# Reading an Antibody Interface on a PD(D/E)XK Endonuclease Domain-Containing Protein

The target is the PD(D/E)XK endonuclease domain-containing protein from Dehalococcoidia, and the binder is an antibody Fv with a heavy chain (HC) and a light chain (LC), each numbered sequentially along the chain shown.

Target sequence: MNEPDSQQRGLAGEYYVAFCLSRLGYDIGITIGRAKVFDMMATCDTGRTINIQVKSTYHGYDWLVADKFDTSENSIVALVRLGLNPKKQPELYFLSGNCANKLITHKYQNHSPRIGRSSVQKEYMDHDFEIIERILRG

Starting binder sequence: VH: EVKLEESGGGLVQPGGSMKLSCVASGFHFKNKYMNWVRQSPEKGLEWVAEINSNDNPQGTHYAESVKGRFTISRDDSKSSVYLQMNNLRPEDTGIYYCTRLRSLSFDYWGQGTLVTVSA VL: DIVLTQSPASLAVSLGQRATISCRASESVRFGIKQYMNWFQQKPGQPPKLLIYSASNLASGVPARFSGSGSGTDFSLNIHPMEEDDIAMYFCQQARSRSFTFGGGTKLEIK

Predicted structure:
């Protein structure tokens, strides 16, 4: 079996995030279309909503990202690393737009922006979706 | 070991100002939500203010009773959180605790610093 | 704000017996599969200490004789068997809303 391509990785990451949040009781809307700004919305029973952009990698150590993420309170970046073993859970990190922007690096001028896995692990504790709970329960 | 040490309390007249400090150690301070909770015989335990981690710059929230008068801030390089209290009232009297929020629970508390607002 | 009402205000329990403290919220503290009710112990001259988080999870280092239960608006803290070290004030606290609120407290004594 060959490694997943970028479309397959993106799809797998989006479904994994939706799985994790749906089983916690959030209503999830996944966006459809080519020119989307975010990949999904999560809504709670108070009507509060967050917008989630999902970035996925297979087993690499960097996520390729856009120039900058929206820094509004209701904007969240989900970084997914699928891993080589399909029987193990993917890695999932939720970041605010502000935090994600601080982690964006460029290797050289005009190089594609990226976020390094070690930088994410160093800067963030592995909390069970605490940032999303804070925003949606507010 | 997690430690939170408050300072800056004391006696102040109504309308006065005071700044509380809390120094943290024993954990990764910059990615934690920090809070002030106060306690008085009349009102019991009252949440006062919260500051999000510096990873979220829009992260200050206040109880209605102190909104506009109190300002919470943090300095991650000093592992410290502060509470600037202005236009103090007698009902602000109490022991002020610095506390860490994790998984939406206050899992560590300082020993508290007493604030007395008396004419 | 979510108002938390504890009962009883004071409770005396014989050593080895069960102490039960109730907390009622003015509105549900449930979100998803979680119940956002916490319990604290406070001894004289000391800050509160976390005992139970998310209704039923024992905080680190807390003895197994403490347990929590409940859902929605009605919650209980149980201590069994009662020991001298458990003489303290006990508070419930909700984290369902951004404006965290506390119960009025229950004083627990040895009978």

The structures, and the direction in which each change moved binding, were computed and have not been tested by experiment.

## The third light-chain loop and the first heavy-chain loop

The first step took the starting design as the reference and made one substitution, LC arginine 96 to leucine. Arg96 sits in the third CDR loop of the light chain. In the reference it formed a salt bridge with target Asp45, and its side chain also hydrogen-bonded to the backbone of target Arg137. The variant ranked worse, so the reference stood. Its modelled interface was too uncertain for new contacts to be read. A likely reason is that leucine, being uncharged and nonpolar, could replace neither the salt bridge nor the hydrogen bond.

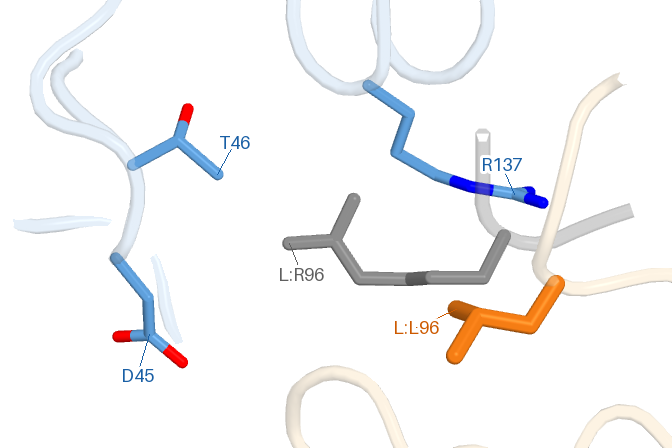
LC arginine 96 to leucine, with target residues Asp45, Thr46 and Arg137; the old side chain is gray, the new one orange and the target's residues blue. Only one of the repeated predictions is pictured each time, with dashes for its possible hydrogen bonds; the text follows the consensus of the predictions, so the two can differ.

The next step returned to the reference and changed HC asparagine 31 to aspartate. This residue lies in the first heavy-chain CDR loop, where it rested against target Met125. Predicted binding was essentially unchanged, and the substitution was not kept. Asp31 still lay against Met125. Elsewhere, HC Asp55 gained a salt bridge with target Lys102, while LC Arg96 lost its side-chain hydrogen bond to the backbone of Arg137. The similar size of the two side chains may explain why the local contact survived.

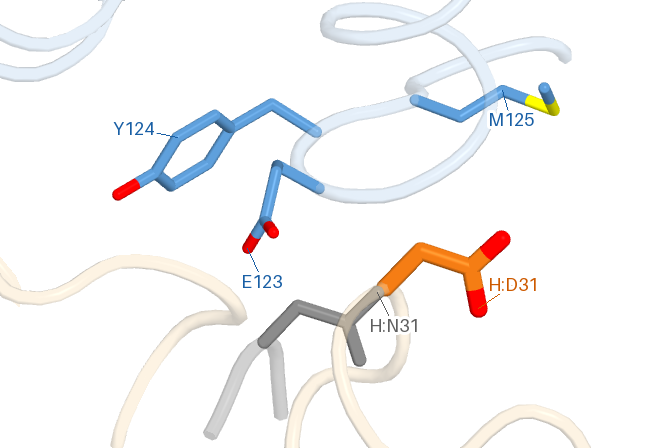
HC asparagine 31 to aspartate, with target residues Glu123, Tyr124 and Met125.

## Light-chain Tyr36 beside Glu133 and Arg137

LC tyrosine 36 to tryptophan came next, tried on the same reference. Tyr36 belongs to the first light-chain CDR loop. It hydrogen-bonded to target Glu133 and packed against target Arg137, two residues on the helix near the target's C-terminal end. By the score the variant was far inferior, and the reference was retained. No dependable set of contacts emerged for Trp36. Tryptophan is aromatic too, but it is bulkier and lacks tyrosine's hydroxyl, which probably made it a poor substitute here.

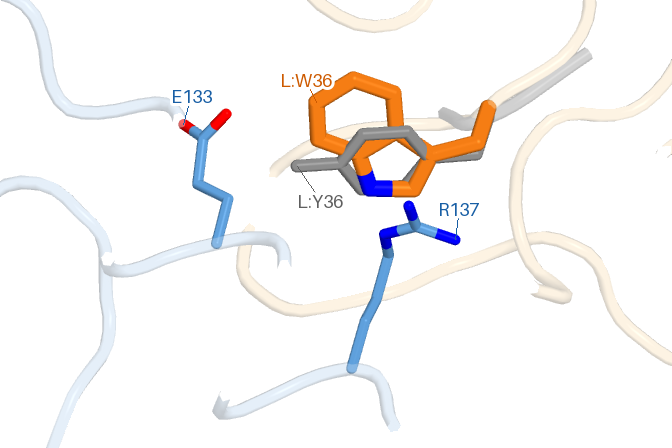
LC tyrosine 36 to tryptophan, with target residues Glu133 and Arg137.

The same position was then given a charge: LC tyrosine 36 to glutamate, again on the unchanged reference, in which the tyrosine touched Glu133 and Arg137 as before. Predicted binding was again greatly reduced, and the substitution was dropped. The model gave no trustworthy placement for Glu36. Glutamate has no aromatic ring, and its negative charge would probably have been unwelcome beside Glu133. Taken together, the two variants suggest that this spot calls for both the ring and the hydroxyl of tyrosine.

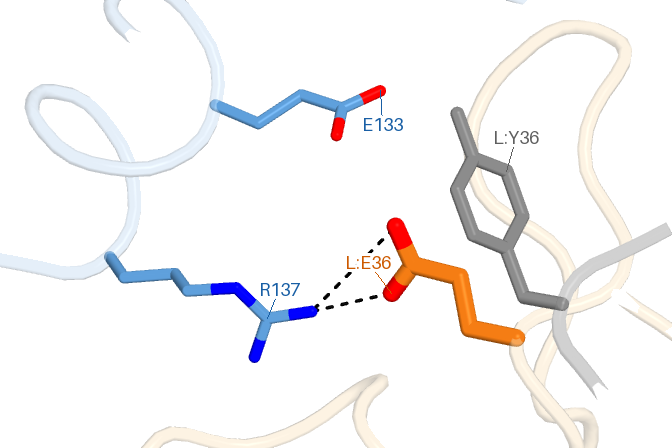
LC tyrosine 36 to glutamate, with target residues Glu133 and Arg137.

## Around Arg134, Asp45 and Leu24

Attention moved to the heavy chain with HC tyrosine 33 to aspartate. Tyr33, in the first heavy-chain CDR loop, packed against target Arg134 in the reference. The variant ranked lower than the reference, which was kept. Its contacts could not be assigned with confidence. An acid might have been expected to suit the positive Arg134, but any such attraction evidently did not make up for the change. The loss of the aromatic ring is the likelier explanation.

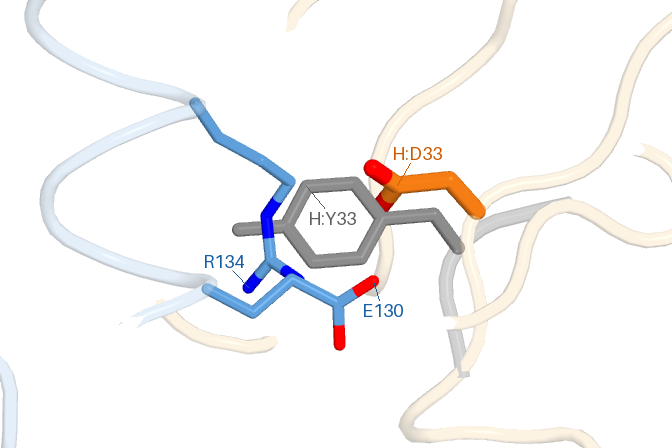
HC tyrosine 33 to aspartate, with target residues Glu130 and Arg134.

A second substitution at LC Arg96 followed, arginine 96 to glutamine. The reference arginine still paired with Asp45 and reached the backbone of Arg137. Predicted binding was reduced, and the arginine stayed. Once more the model left the new side chain's contacts unresolved. Glutamine is polar and able to hydrogen-bond, but it carries no charge, so the result fits the idea that the positive charge mattered near Asp45.

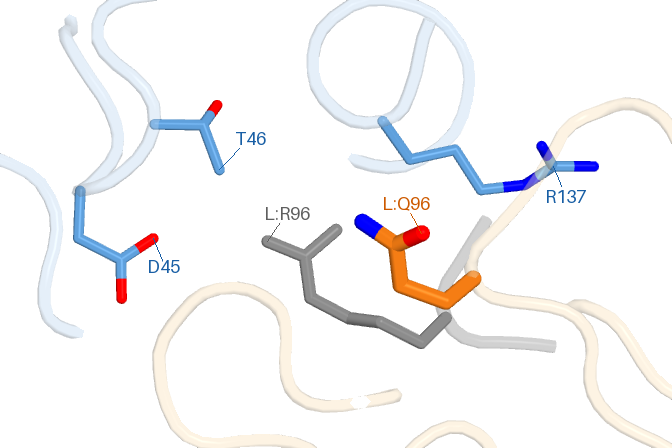
LC arginine 96 to glutamine, with target residues Asp45, Thr46 and Arg137.

HC Tyr33 was also revisited, this time with tyrosine 33 to glutamine. In the reference its ring lay against Arg134. The variant was inferior by the score and was not carried forward. Where Gln33 settled could not be determined reliably. Glutamine is neutral and aspartate negative, yet both ranked worse than tyrosine; what they have in common is the missing aromatic ring.

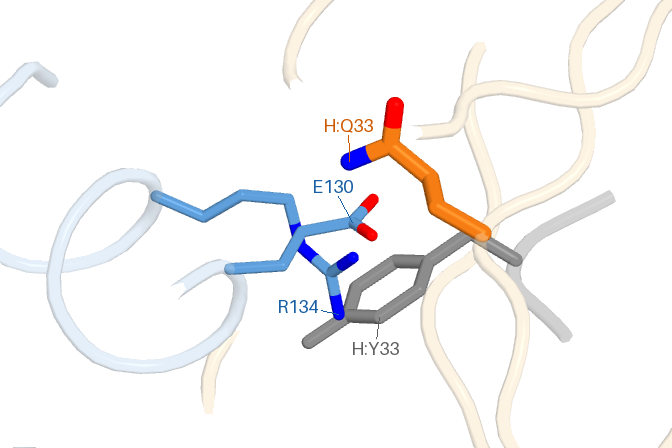
HC tyrosine 33 to glutamine, with target residues Glu130 and Arg134.

The following step changed LC isoleucine 33 to serine. Ile33, in the first light-chain CDR loop, made only slight contact with target Arg23 and Leu24. Even so, the variant ranked worse than the reference, which remained in place. The model did not settle on clear contacts for Ser33. Serine is smaller and more polar, and so probably less suited to a place beside the nonpolar Leu24, although such light contact in the reference explains the result only in part.

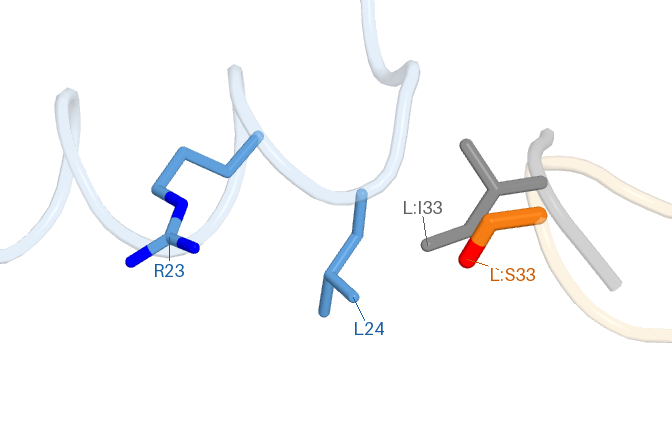
LC isoleucine 33 to serine, with target residues Arg23 and Leu24.

## The third heavy-chain loop

Next came HC leucine 101 to asparagine. Leu101 lies in the third heavy-chain CDR loop and only grazed target Glu130 and Arg134. Predicted binding was improved, and the variant became the new reference. Asn101 hydrogen-bonded to Arg134. Around it, HC Tyr33 now also packed against Glu130, and HC Leu104 against Glu133. In exchange, HC Asp55 lost its contact with target Cys99, and LC Arg96 lost its salt bridge with Asp45. A polar side chain probably suited these charged neighbors better than leucine did.

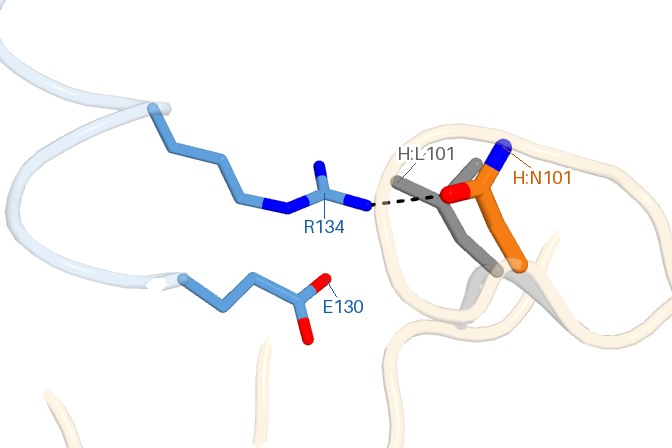
HC leucine 101 to asparagine, with target residues Glu130 and Arg134.

With asparagine now in the reference, the same position was changed again, HC asparagine 101 to arginine. The residue being replaced held the hydrogen bond to Arg134. The variant ranked far lower, and Asn101 was kept. No reliable contacts could be drawn from its model. Arginine is longer and positively charged, so repulsion from Arg134 is a plausible cause, even with the acidic Glu130 nearby.

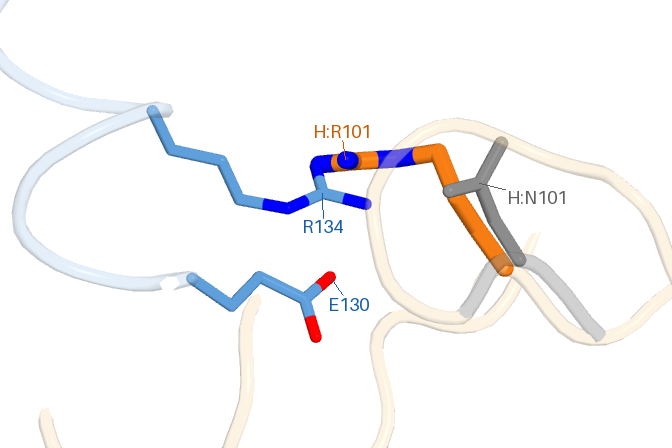
HC asparagine 101 to arginine, laid onto the earlier design's pose, with target residues Glu130 and Arg134.

HC serine 105 to alanine tested another residue of this loop, one with no lasting contact with the target in the reference. The two designs ranked about the same, and the reference was left as it was. Ala105 made no steady contact either. The distance from the target probably explains why losing a hydroxyl had so little effect.

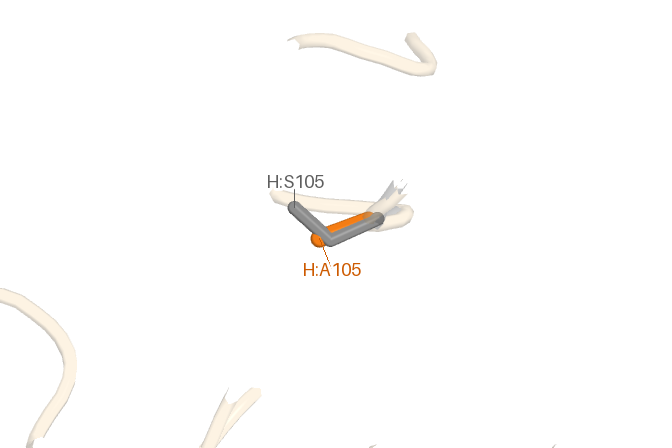
HC serine 105 to alanine, with no target residue close enough to be drawn.

## Light-chain loops against the C-terminal helix and its neighbors

The work then returned to the third light-chain loop with LC phenylalanine 100 to tyrosine. In the reference, Phe100 touched target Arg137 only lightly. The variant was far superior by the score and became the reference. Tyr100 hydrogen-bonded to both Arg134 and Arg137, and HC Asp55 regained its contact with Cys99. There were losses too: LC Arg96 gave up both its backbone and its side-chain hydrogen bonds to Arg137, and LC Arg98 its packing on target Gly138. The added hydroxyl, which lets the ring hydrogen-bond to the two arginines, is the likely source of the gain.

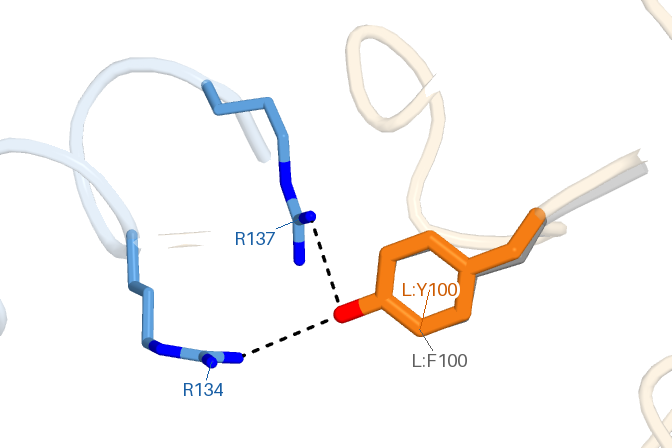
LC phenylalanine 100 to tyrosine, with target residues Arg134 and Arg137.

LC phenylalanine 31 to leucine was tried on this updated reference. Phe31, in the first light-chain loop, packed against target Tyr26, Cys44, Thr46, Glu133, Leu136 and Arg137. The variant ranked better and was carried forward. Leu31 kept only Cys44, Leu136 and Arg137, while the side chain of LC Arg96 recovered its hydrogen bond to the backbone of Arg137. Fewer direct contacts do not explain an improvement. Leucine did remain nonpolar beside Leu136, and the recovered bond may have helped.

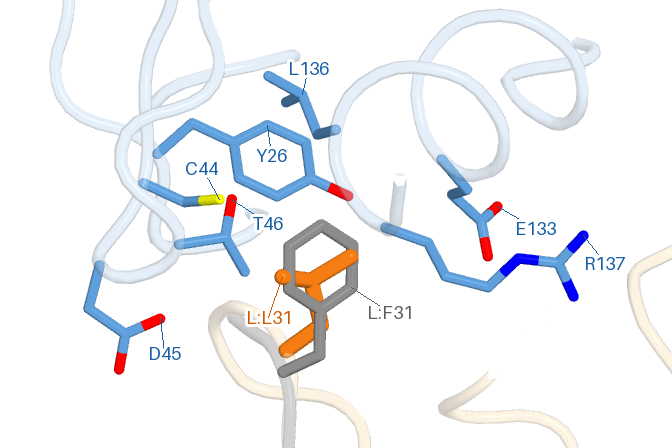
LC phenylalanine 31 to leucine, with target residues Tyr26, Cys44, Asp45, Thr46, Glu133, Leu136 and Arg137.

The last step revisited LC Ile33 with isoleucine 33 to tyrosine. In the current reference, Ile33 packed on Leu24 and shared a backbone-to-backbone hydrogen bond with it. Predicted binding held level, so isoleucine was retained. Tyr33 kept that bond and packed on Arg23, Leu24 and target Gly25, and LC Lys34 gained packing on Glu133. The extra contacts brought no predicted benefit, for reasons the model does not show. A large, partly nonpolar ring was apparently tolerated where small, polar serine was not.

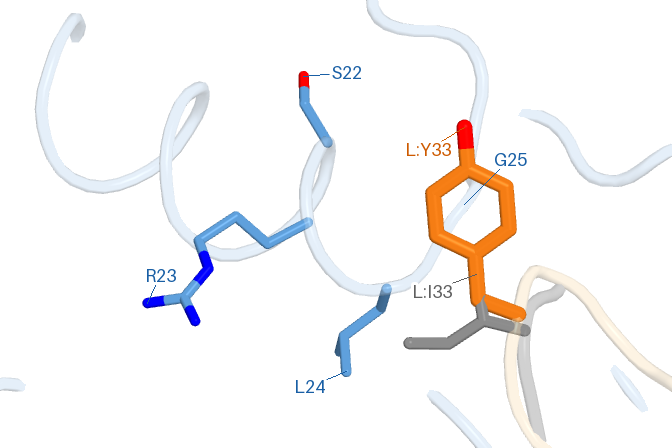
LC isoleucine 33 to tyrosine, with target residues Ser22, Arg23, Leu24 and Gly25.

## What this target wants from a binder

The best design carried three substitutions, HC leucine 101 to asparagine, LC phenylalanine 100 to tyrosine and LC phenylalanine 31 to leucine, and ranked far better than the starting design.

Final binder sequence: VH: EVKLEESGGGLVQPGGSMKLSCVASGFHFKNKYMNWVRQSPEKGLEWVAEINSNDNPQGTHYAESVKGRFTISRDDSKSSVYLQMNNLRPEDTGIYYCTRNRSLSFDYWGQGTLVTVSA VL: DIVLTQSPASLAVSLGQRATISCRASESVRLGIKQYMNWFQQKPGQPPKLLIYSASNLASGVPARFSGSGSGTDFSLNIHPMEEDDIAMYFCQQARSRSYTFGGGTKLEIK

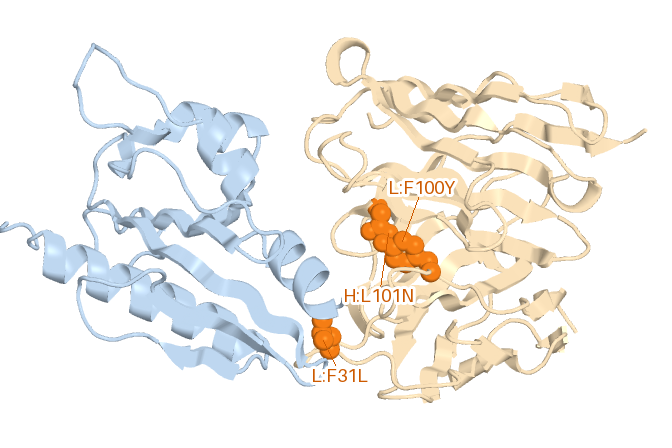
The whole final complex, with the target in pale blue, the binder in pale orange and the side chains that differ from the start as orange spheres.

The predictions favor a binder that meets the target's C-terminal helix with aromatic rings and well-placed polar groups. LC position 36 needs tyrosine; neither tryptophan nor glutamate would do. At HC position 33 the tyrosine ring was preferred to aspartate and glutamine. Tyrosine at LC position 100 was strongly favored over phenylalanine, probably because it can hydrogen-bond to Arg134 and Arg137.

HC position 101 favored a neutral, polar asparagine over leucine, and arginine there should be avoided. LC position 96 favored arginine over leucine and glutamine, though the reason is less settled: the final model shows its bond to the Arg137 backbone but no salt bridge with Asp45. Near Leu136, LC position 31 did better with leucine than with phenylalanine. Beside Leu24, LC position 33 accepted isoleucine or tyrosine, but not serine.

Matched charges frame the final interface: HC Lys30 with Glu123, HC Glu50 with Arg134, HC Arg102 with Asp128 and Glu130, LC Arg30 with Asp45, and LC Lys34 with Glu133. None of these binder residues was varied, so their importance is an expectation from charge alone. HC positions 31 and 105 tolerated the single change tried at each, which makes them weaker places to look for gains.